# Designing a minibinder against a cyanobacterial filamentous hemagglutinin

The target is a filamentous hemagglutinin outer membrane protein from Cyanobacteriota, possibly a single domain of it.

Target sequence: MFSQSRFYQWWQLRLASLLALIAAIAAANESALAQIVPDKTLETNSVVIPSPNFDLIDGGTRRGANLFHSFEQFNVKEGGRASFSNPSGIKNIISRVTGGNRSEIFGTLGVLGTANLFLINPNGIIFGPNAQLTIGGSFLATTANAIGFGEQGLFSASVPNSPALLTVNPSALLFNQIARPITNQSTRATRGLQLSGNQKSLLLVGGGATRKSEIGV

Starting minibinder, 89 residues: MFIKHKLSKDYNLKKSNIPEKIGIFEYDGKTFNVSYVQEVFILEIDADQRVILFVFDGELYLLSPKLKEKIDEEEFLKDFDKYLEEVLK

Here is the predicted structure of the unmutated complex.
């Protein structure tokens, strides 16, 4: 004859296991659908605030006029938009991707201000046919492993440390292997990837191609 | 869960003639510098304190209420809508 106590314990263990499985599936599904996923490699981590068809990238680690961001995954879906917030006094927004996947920029990538944007992904970067930029400063996308800051050191996607210093302007790209491709599908010319600022630079630096555009309109 | 407010009128915010620097918004004894960039209002006290509002489909979304003191977020959006009505005539 089974006691009611043993039946409750058995059922409670099954229910707890089921709830843990449901929570794990929900967490996995949410992560699999996310386009921009911060990592936890910075002193103050990047934060993504979703809204209808617009991801606001906030947070990050400030060092003087430099704002650093770090992501496990960085994609912008077609028809979607992602913009970095540009706090007062920030002149350079420097973003790395530390995960194992290329970045697929199929929608609109922007900055809510005039800061320059640097995007580093050693695993590759592709700009889709309808990709657009809404960046008031210059833009550099690269498959380099790190960006150099002179004597102050490196901001590396391959060896992701939180910057302790790095207050000067970025000044170098460092490749420690054959660079992965950076591909622009957005135009036969420069129409799909354009900057609006006078004397602003658009640089795509990676394996197979380097593209520069200086757009004064 | 979004904190949001339906705008009291169509300010025609997609027009290119909206100035980037809007002006000053006063709320609860605090002074915000207001900017408008790419359908987003940026309300700054200083580098550490700012509010980001996103305009979508006639609604104002409160995305980033980074302030030292907690605010009544629905009242804040309502007051900002009144401010927009005055400054964007």
């Amino acid at each position: 004859m089974f006691s009611q106590s043993r039946f409750y314990q058995w059922w409670q263990l099954r229910l707890a296991s089921l709830l843990a499985l449901i929570a794990a599936i929900a967490a996995a599904n949410e992560s699999a659908l996310a386009q921009i996923v911060p990592d936890k490699t910075l002193e103050t981590n990047s934060v993504v605030i979703p809204s209808p068809n617009f991801d606001l990238i906030d947070g990050g680690t400030r060092r003087g006029a430099n704002l650093f961001h770090s992501f496990e995954q960085f994609n912008v879906k077609e028809g979607g938009r992602a913009s970095f917030s540009n706090p007062s006094g920030i002149k350079n927004i420097i973003s790395r991707v530390t995960g194992g996947n290329r970045s697929e920029i199929f929608g609109t990538l922007g900055v809510l201000g005039t800061a320059n944007l640097f995007l580093i992904n050693p695993n590759g970067i592709i700009f889709g046919p309808n990709a657009q930029l809404t960046i008031g400063g210059s833009f550099l996308a690269t498959t380099a492993n790190a960006i150099g800051f002179g004597e102050q050191g490196l901001f590396s996607a391959s060896v992701p440390n939180s910057p302790a210093l790095l207050t000067v302007n970025p000044s170098a790209l460092l490749f420690n292997q054959i660079a992965r491709p950076i591909t622009n599908q957005s135009t036969r010319a420069t129409r799909g990837l354009q900057l609006s600022g006078n004397q602003k630079s658009l640089l795509l630096v990676g394996g197979g191609a380097t593209r520069k555009s200086e757009i004064g309109v | 869960m979004f904190i949001k407010h339906k705008l009291s009128k169509d300010y025609n915010l997609k027009k290119s003639n909206i100035p980037e620097k809007i002006g000053i918004f006063e709320y609860d004894g605090k002074t915000f510098n207001v900017s408008y960039v790419q359908e987003v209002f940026i309300l700054e006290i200083d580098a550490d304190q700012r509010v980001i509002l996103f305009v979508f489909d006639g609604e104002l979304y409160l995305l980033s209420p980074k302030l030292k003191e907690k605010i009544d977020e629905e009242e804040f959006l309502k007051d900002f809508d009144k401010y927009l009505e005055e400054v964007l005539k």

The site spans target strands bearing I49, F54, L56, D58, R81 and T134, and loops including S85–S88 and L112–T114. All structures and binding effects here are computed predictions, not laboratory measurements.

Each candidate changes the parent, the best design so far, and is compared with it. Changes always refer to the binder.

## 1. D46N

What happens when D46N removes a negative charge from binder strand 4?

Result: The candidate is predicted to bind worse. D46 has no lasting contact with the target, and the candidate cannot be placed reliably, so the contacts do not explain the loss. The parent stays.

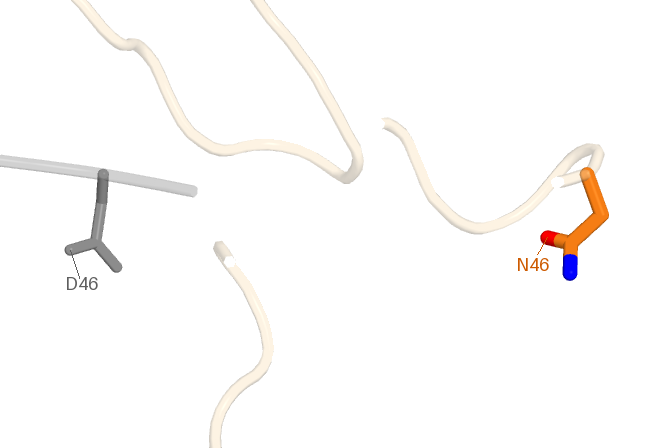
D46N with the candidate overlaid on the parent's pose, the old side chain gray and the new orange; target residues, blue in these close-ups, are too distant to appear. Here and below, any dashes link polar atoms that lie close in one sampled model; only those that persist from model to model count as bonds in the text.

## 2. V40A/F56L

How does the binder fare with V40A/F56L, which shrinks hydrophobic side chains on strands 4 and 5?

Result: Predicted affinity falls. In the parent, V40 rests against target F54 and L112, and F56 against target P52. The candidate's pose is uncertain. Lost hydrophobic surface is a plausible cause, but neither change is isolated, and both are dropped.

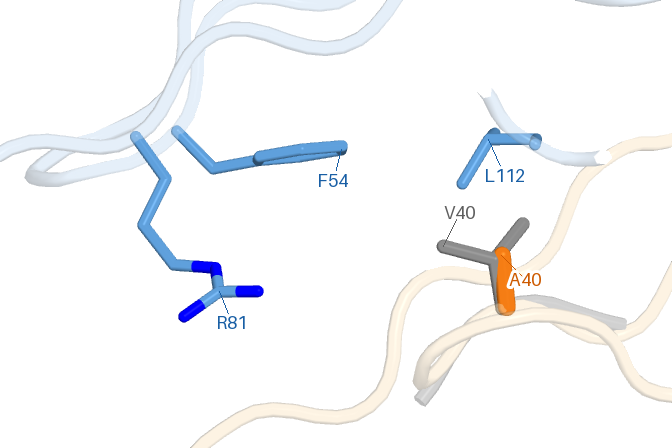
V40A beside target F54, R81 and L112.

## 3. K30Y/F56D

What follows from K30Y/F56D, a tyrosine on strand 3 and an aspartate on strand 5?

Result: This is a better predicted binder and becomes the parent. Position 30 has no stable target contact before or after, and D56 only grazes target P52, where the phenylalanine nestled.

Elsewhere, binder N17 now meets target T134 and I135 and hydrogen-bonds to S196. Binder Q38 loses its contact with target L112 and its hydrogen bonds to the backbones of V111 and T134. The gain may reflect this rearrangement, but neither change can be credited alone.

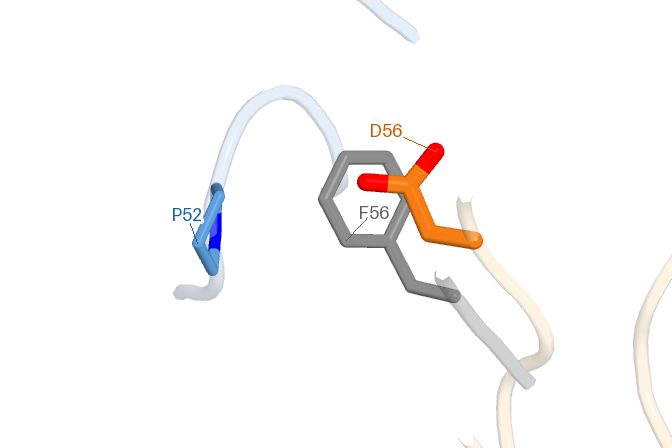
F56D beside target P52.

## 4. P19L/L43I

What is the effect of P19L/L43I, replacing a loop proline and altering a side chain's branching on strand 4?

Result: The candidate is predicted to bind much worse and is discarded. In the parent, P19 lies against target G113, while L43 makes no consistent contact. No dependable pose emerges. Losing proline's rigidity may disturb the loop, though this pair cannot establish that.

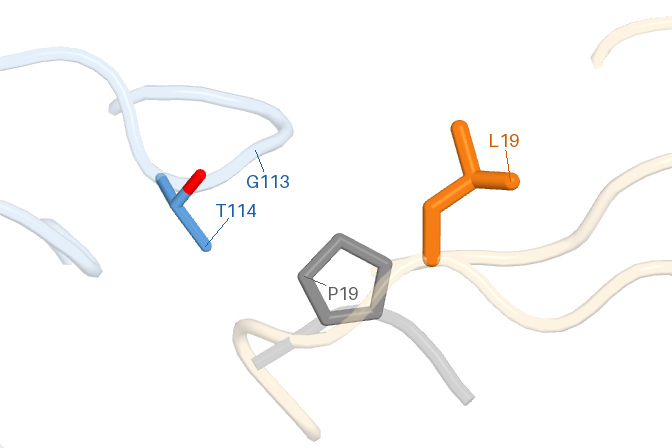
P19L beside target G113 and T114.

## 5. N17D

How does N17D, exchanging a loop amide for a carboxylate of similar size, affect the design?

Result: Predicted affinity falls sharply, and the parent stays. D17 keeps none of asparagine's contacts with target T134, I135 and S196. Binder I18 and P19 also leave target G136 and G113. Hydrogen bonds regained from binder Q38 to target T134 and from binder R50 to target S85 do not compensate.

Aspartate lacks the amide's hydrogen-bond donor and is costlier to remove from water, which may explain the loop's disengagement.

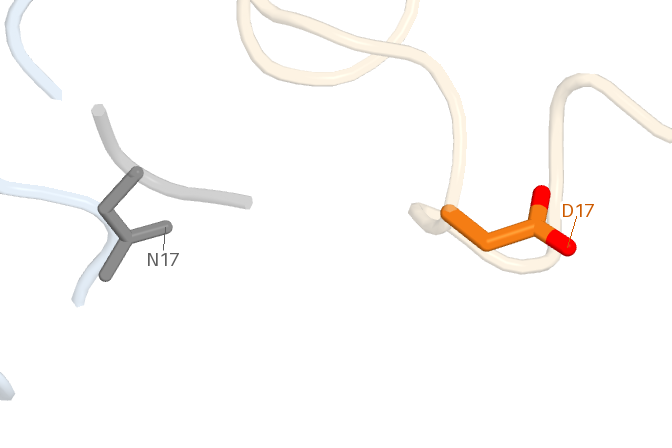
N17D with the parent overlaid on the new pose, and no target residue near enough to draw.

## 6. N17W

What does N17W do by putting a large aromatic side chain in the same place?

Result: It makes a poorer predicted binder and is not kept. W17 leans on target T134, L195 and S196, but the S196 hydrogen bond and I135 contact disappear. Binder I18 leaves target G136, while binder R50 gains a hydrogen bond to target S85. Bulk appears to be a poor substitute for the compact amide's fit.

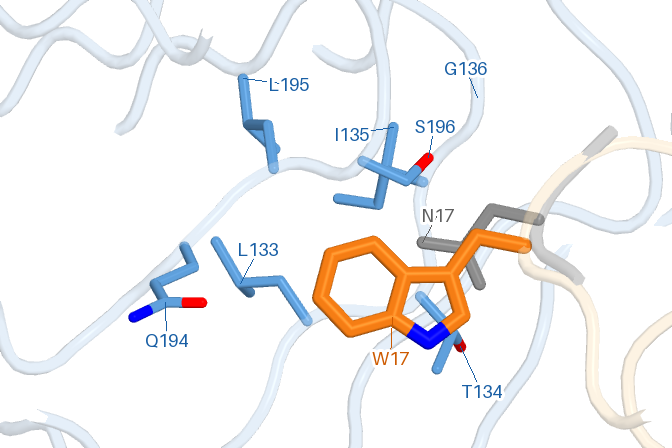
N17W among target T134, I135, L195 and S196.

## 7. L63E

What happens when L63E places a negative charge on strand 6?

Result: The candidate is predicted to bind far worse, so leucine stays. L63 sits against target F54 and L56, whereas the glutamate version has no reliable placement. A carboxylate on this hydrophobic patch would probably give up water without finding a polar partner.

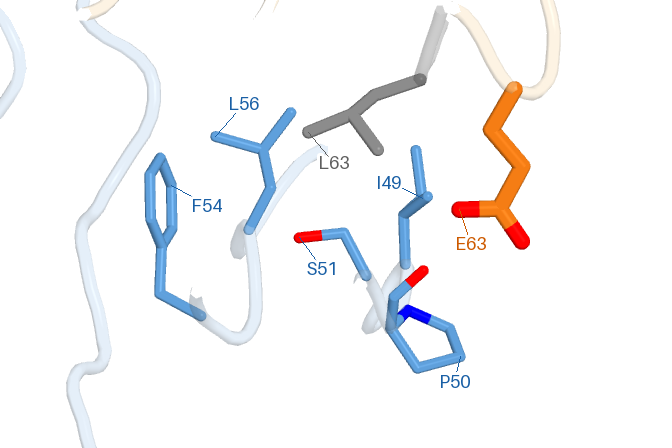
L63E near target I49, F54 and L56.

## 8. I18H/F54V

How does the design respond to I18H/F54V, a histidine in the loop and a smaller side chain on strand 5?

Result: Predicted affinity is about unchanged, and the parent is retained. H18 touches target T114 where I18 touched G136, and V54 still meets target F54. Binder L63 gains target I49, while binder S64 loses its hydrogen bond to target D58. A ring at binder position 54 seems dispensable, although the changes could offset each other.

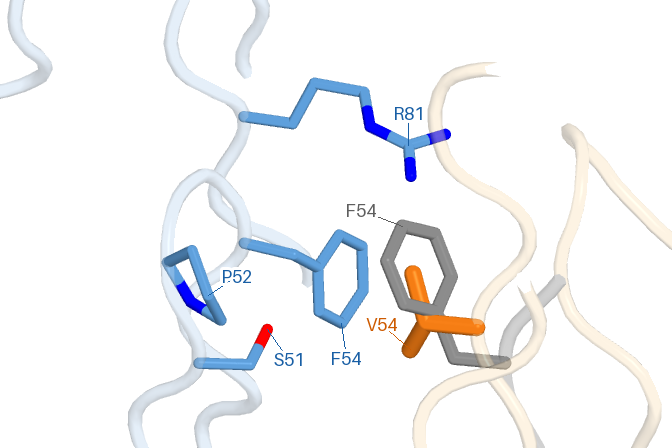
F54V near target S51, P52, F54 and R81.

## 9. D56A/L63F

What comes of D56A/L63F, removing a charge from strand 5 and adding a ring to strand 6?

Result: This is a much poorer predicted binder, and neither change is kept. In the parent, D56 just brushes target P52, and L63 covers target F54 and L56. The candidate's pose is unresolved, so the contacts cannot divide the loss between the changes.

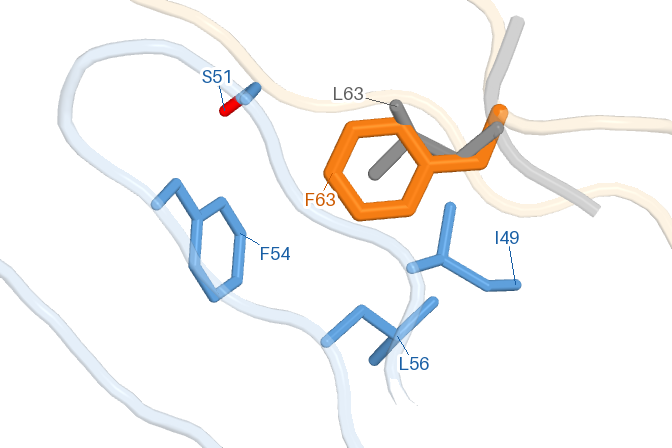
L63F near target I49, S51, F54 and L56.

## 10. N17K/S64E

How does N17K/S64E fare, with a positive charge in the loop and a negative one on strand 6?

Result: Predicted affinity falls, leaving the parent in place. K17 hydrogen-bonds to the backbones of target L133 and Q194 and touches T134 and S196, but lacks asparagine's S196 hydrogen bond. Binder R50 gains one to target S85.

S64 had hydrogen-bonded to target D58, while E64 touches target I49 and brings a like charge close to D58. Repulsion is plausible, though either change could be responsible.

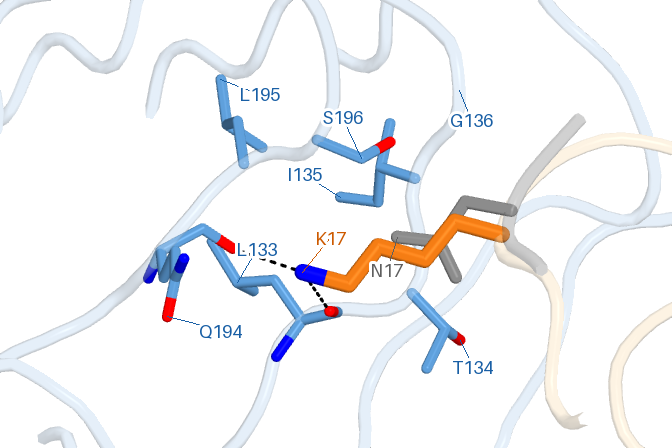
N17K near target L133, T134, Q194 and S196.

## 11. P19L

What does the loop change P19L do on its own?

Result: The candidate is predicted to bind much worse, so proline stays. The contact with target G113 gives way to a glancing one with L112, and binder I18 loses target G136. Proline restricts the backbone and may hold the loop in shape. This change alone could account for the loss in candidate 4.

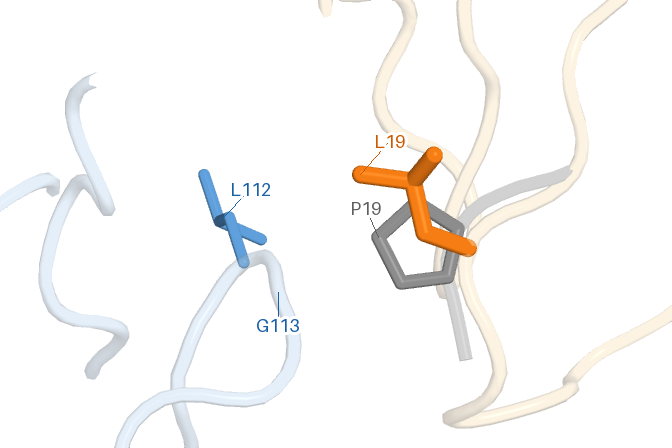
P19L near target L112 and G113, with the parent overlaid on the new pose.

## 12. F2W/P19H

What is the effect of F2W/P19H, which enlarges a ring near the N terminus and puts histidine in place of the loop proline?

Result: The pair gives a poorer predicted binder and is dropped. W2 keeps target S51 and P52 and adds a hydrogen bond to the P50 backbone. H19 trades target G113 for a hydrogen bond to the L112 backbone, and binder L63 gains target I49.

However, binder N17 shifts from target T134 and I135 to G136, which binder I18 loses. This fits a shaping role for proline, but the effect of F2W remains unknown.

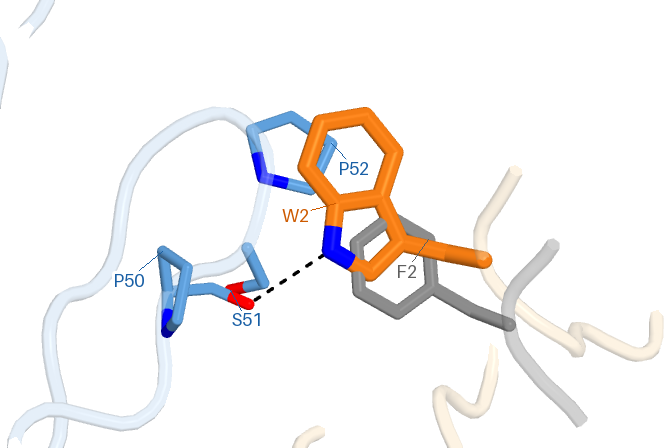
F2W beside target P50, S51 and P52.

## 13. Q38K

What happens when Q38K adds a positive charge to the loop between strands 3 and 4?

Result: Predicted affinity drops steeply, and glutamine stays. K38 still touches target T134, but the hydrogen bond from this position's backbone to target R81 is gone. Binder S64 also loses target D58. Lysine near the positive R81 may push the loop out of position.

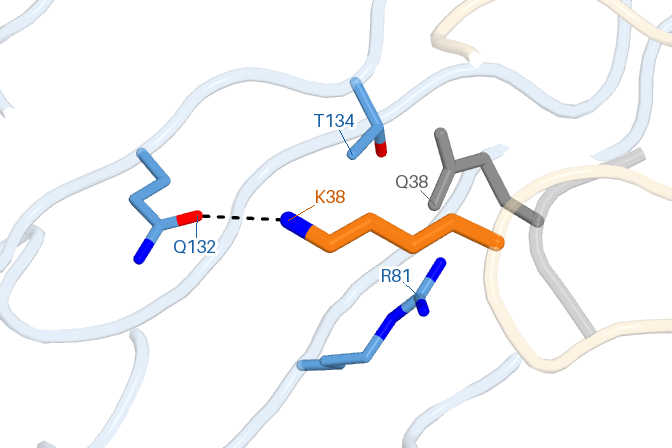
Q38K near target R81, Q132 and T134.

## 14. L63F

How does L63F on strand 6 behave by itself?

Result: It is predicted to bind worse and is not adopted. F63 keeps target F54 and L56 and adds I49, which binder F2 also reaches. Yet F2 loses target P52, and binder S64 loses its hydrogen bond to target D58.

The ring may be too bulky to leave its neighbours undisturbed. The loss is smaller than in candidate 9, suggesting that D56A contributes there.

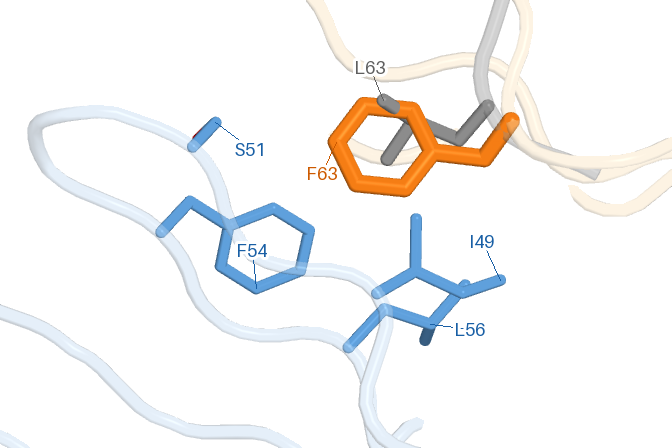
L63F beside target I49, F54 and L56.

## 15. R50F

What follows when R50F replaces a charged side chain on strand 5 with an aromatic one?

Result: The candidate is a far poorer predicted binder, so the parent stands. R50 forms a salt bridge with target D58, which phenylalanine cannot do. The candidate has no trustworthy pose, consistent with this charge pair helping to locate the binder.

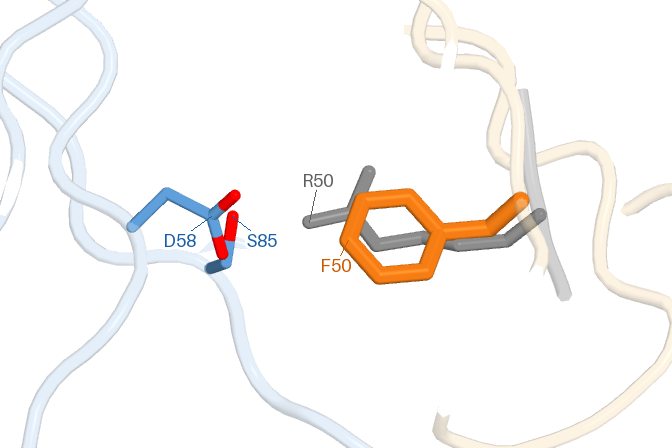
R50F near target D58 and S85.

## 16. F54K

What follows when F54K replaces an aromatic side chain on strand 5 with a charged one?

Result: Predicted affinity rises greatly, and this becomes the parent. K54 lies against target F54, as the phenylalanine did. Lysine's hydrocarbon stem can plausibly cover the ring while its charged tip stays in water.

Binder E44 now meets target S88, binder R50 hydrogen-bonds to target S85, and binder F2 trades target P52 for I49. The binder may be seated better, but these contacts only partly explain so large a gain, since the S85 bond also appears in poorer predicted binders.

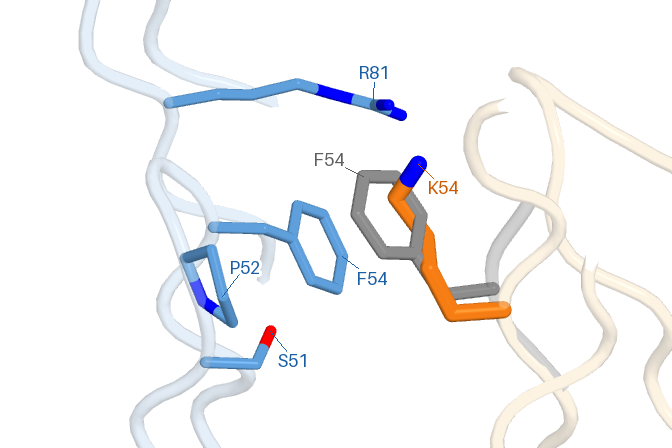
F54K near target S51, P52, F54 and R81.

## 17. N17D/V55L

How does this parent respond to N17D/V55L, an aspartate in the loop and a longer side chain on strand 5?

Result: The candidate is predicted to bind much worse and is discarded. In the parent, N17 touches target T134 and hydrogen-bonds to S196, while V55 has no persistent contact. The new pose is uncertain. N17D is the likelier cause, given candidate 5, but V55L is never tested alone.

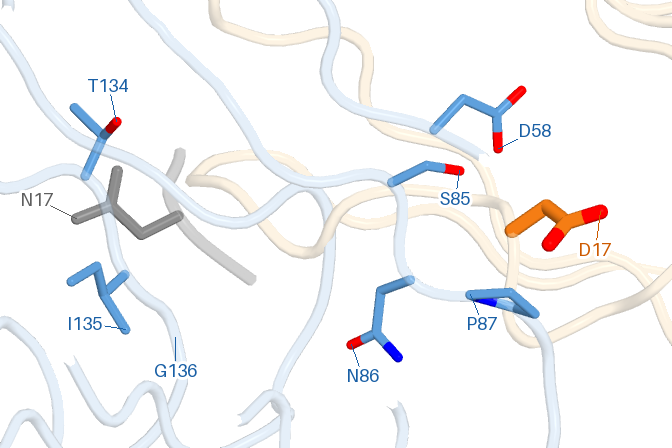
N17D with the candidate overlaid on the parent's pose, showing target D58, S85–P87 and T134–G136.

## What the target wants

The best design is candidate 16, carrying K30Y/F54K/F56D. It is predicted to bind far better than the start, and its interface is modelled with confidence.

Final sequence: MFIKHKLSKDYNLKKSNIPEKIGIFEYDGYTFNVSYVQEVFILEIDADQRVILKVDDGELYLLSPKLKEKIDEEEFLKDFDKYLEEVLK

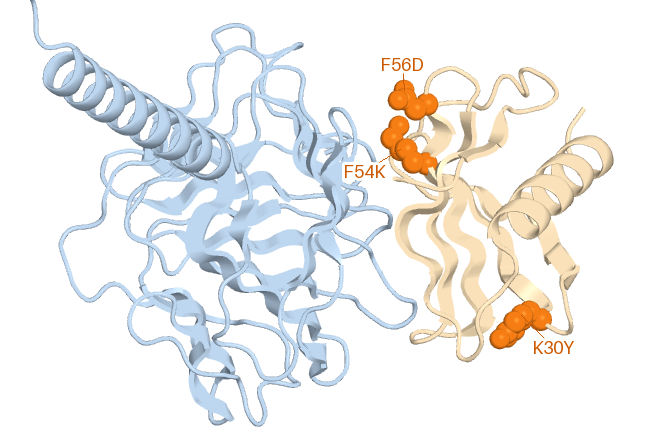
The final complex, with the target pale blue, the binder pale orange and the side chains that differ from the start as orange spheres.

The predictions favor a hydrophobic centre bordered by matched polar groups. Binder I52 and L63 cover target L56, and L63 and K54 meet target F54. Leucine is preferred to glutamate or phenylalanine at 63, and lysine to phenylalanine at 54. Binder V37, V40 and I42 gather around target L112, while binder F2 covers target I49–S51.

Around this centre, target D58 pairs with positive binder R50 and K66 and accepts a hydrogen bond from binder S64. Target R81 pairs with binder E39 and hydrogen-bonds to the neutral Q38, and binder E44 bonds to target S88. The binder loop at 17–19 does best with a compact amide at 17, reaching target S196, and proline at 19, against target G113.

The predictions argue against charge or extra bulk at binder positions 17 and 63, replacing P19 or R50, lysine at 38 and, less certainly, an acid at 64 beside target D58.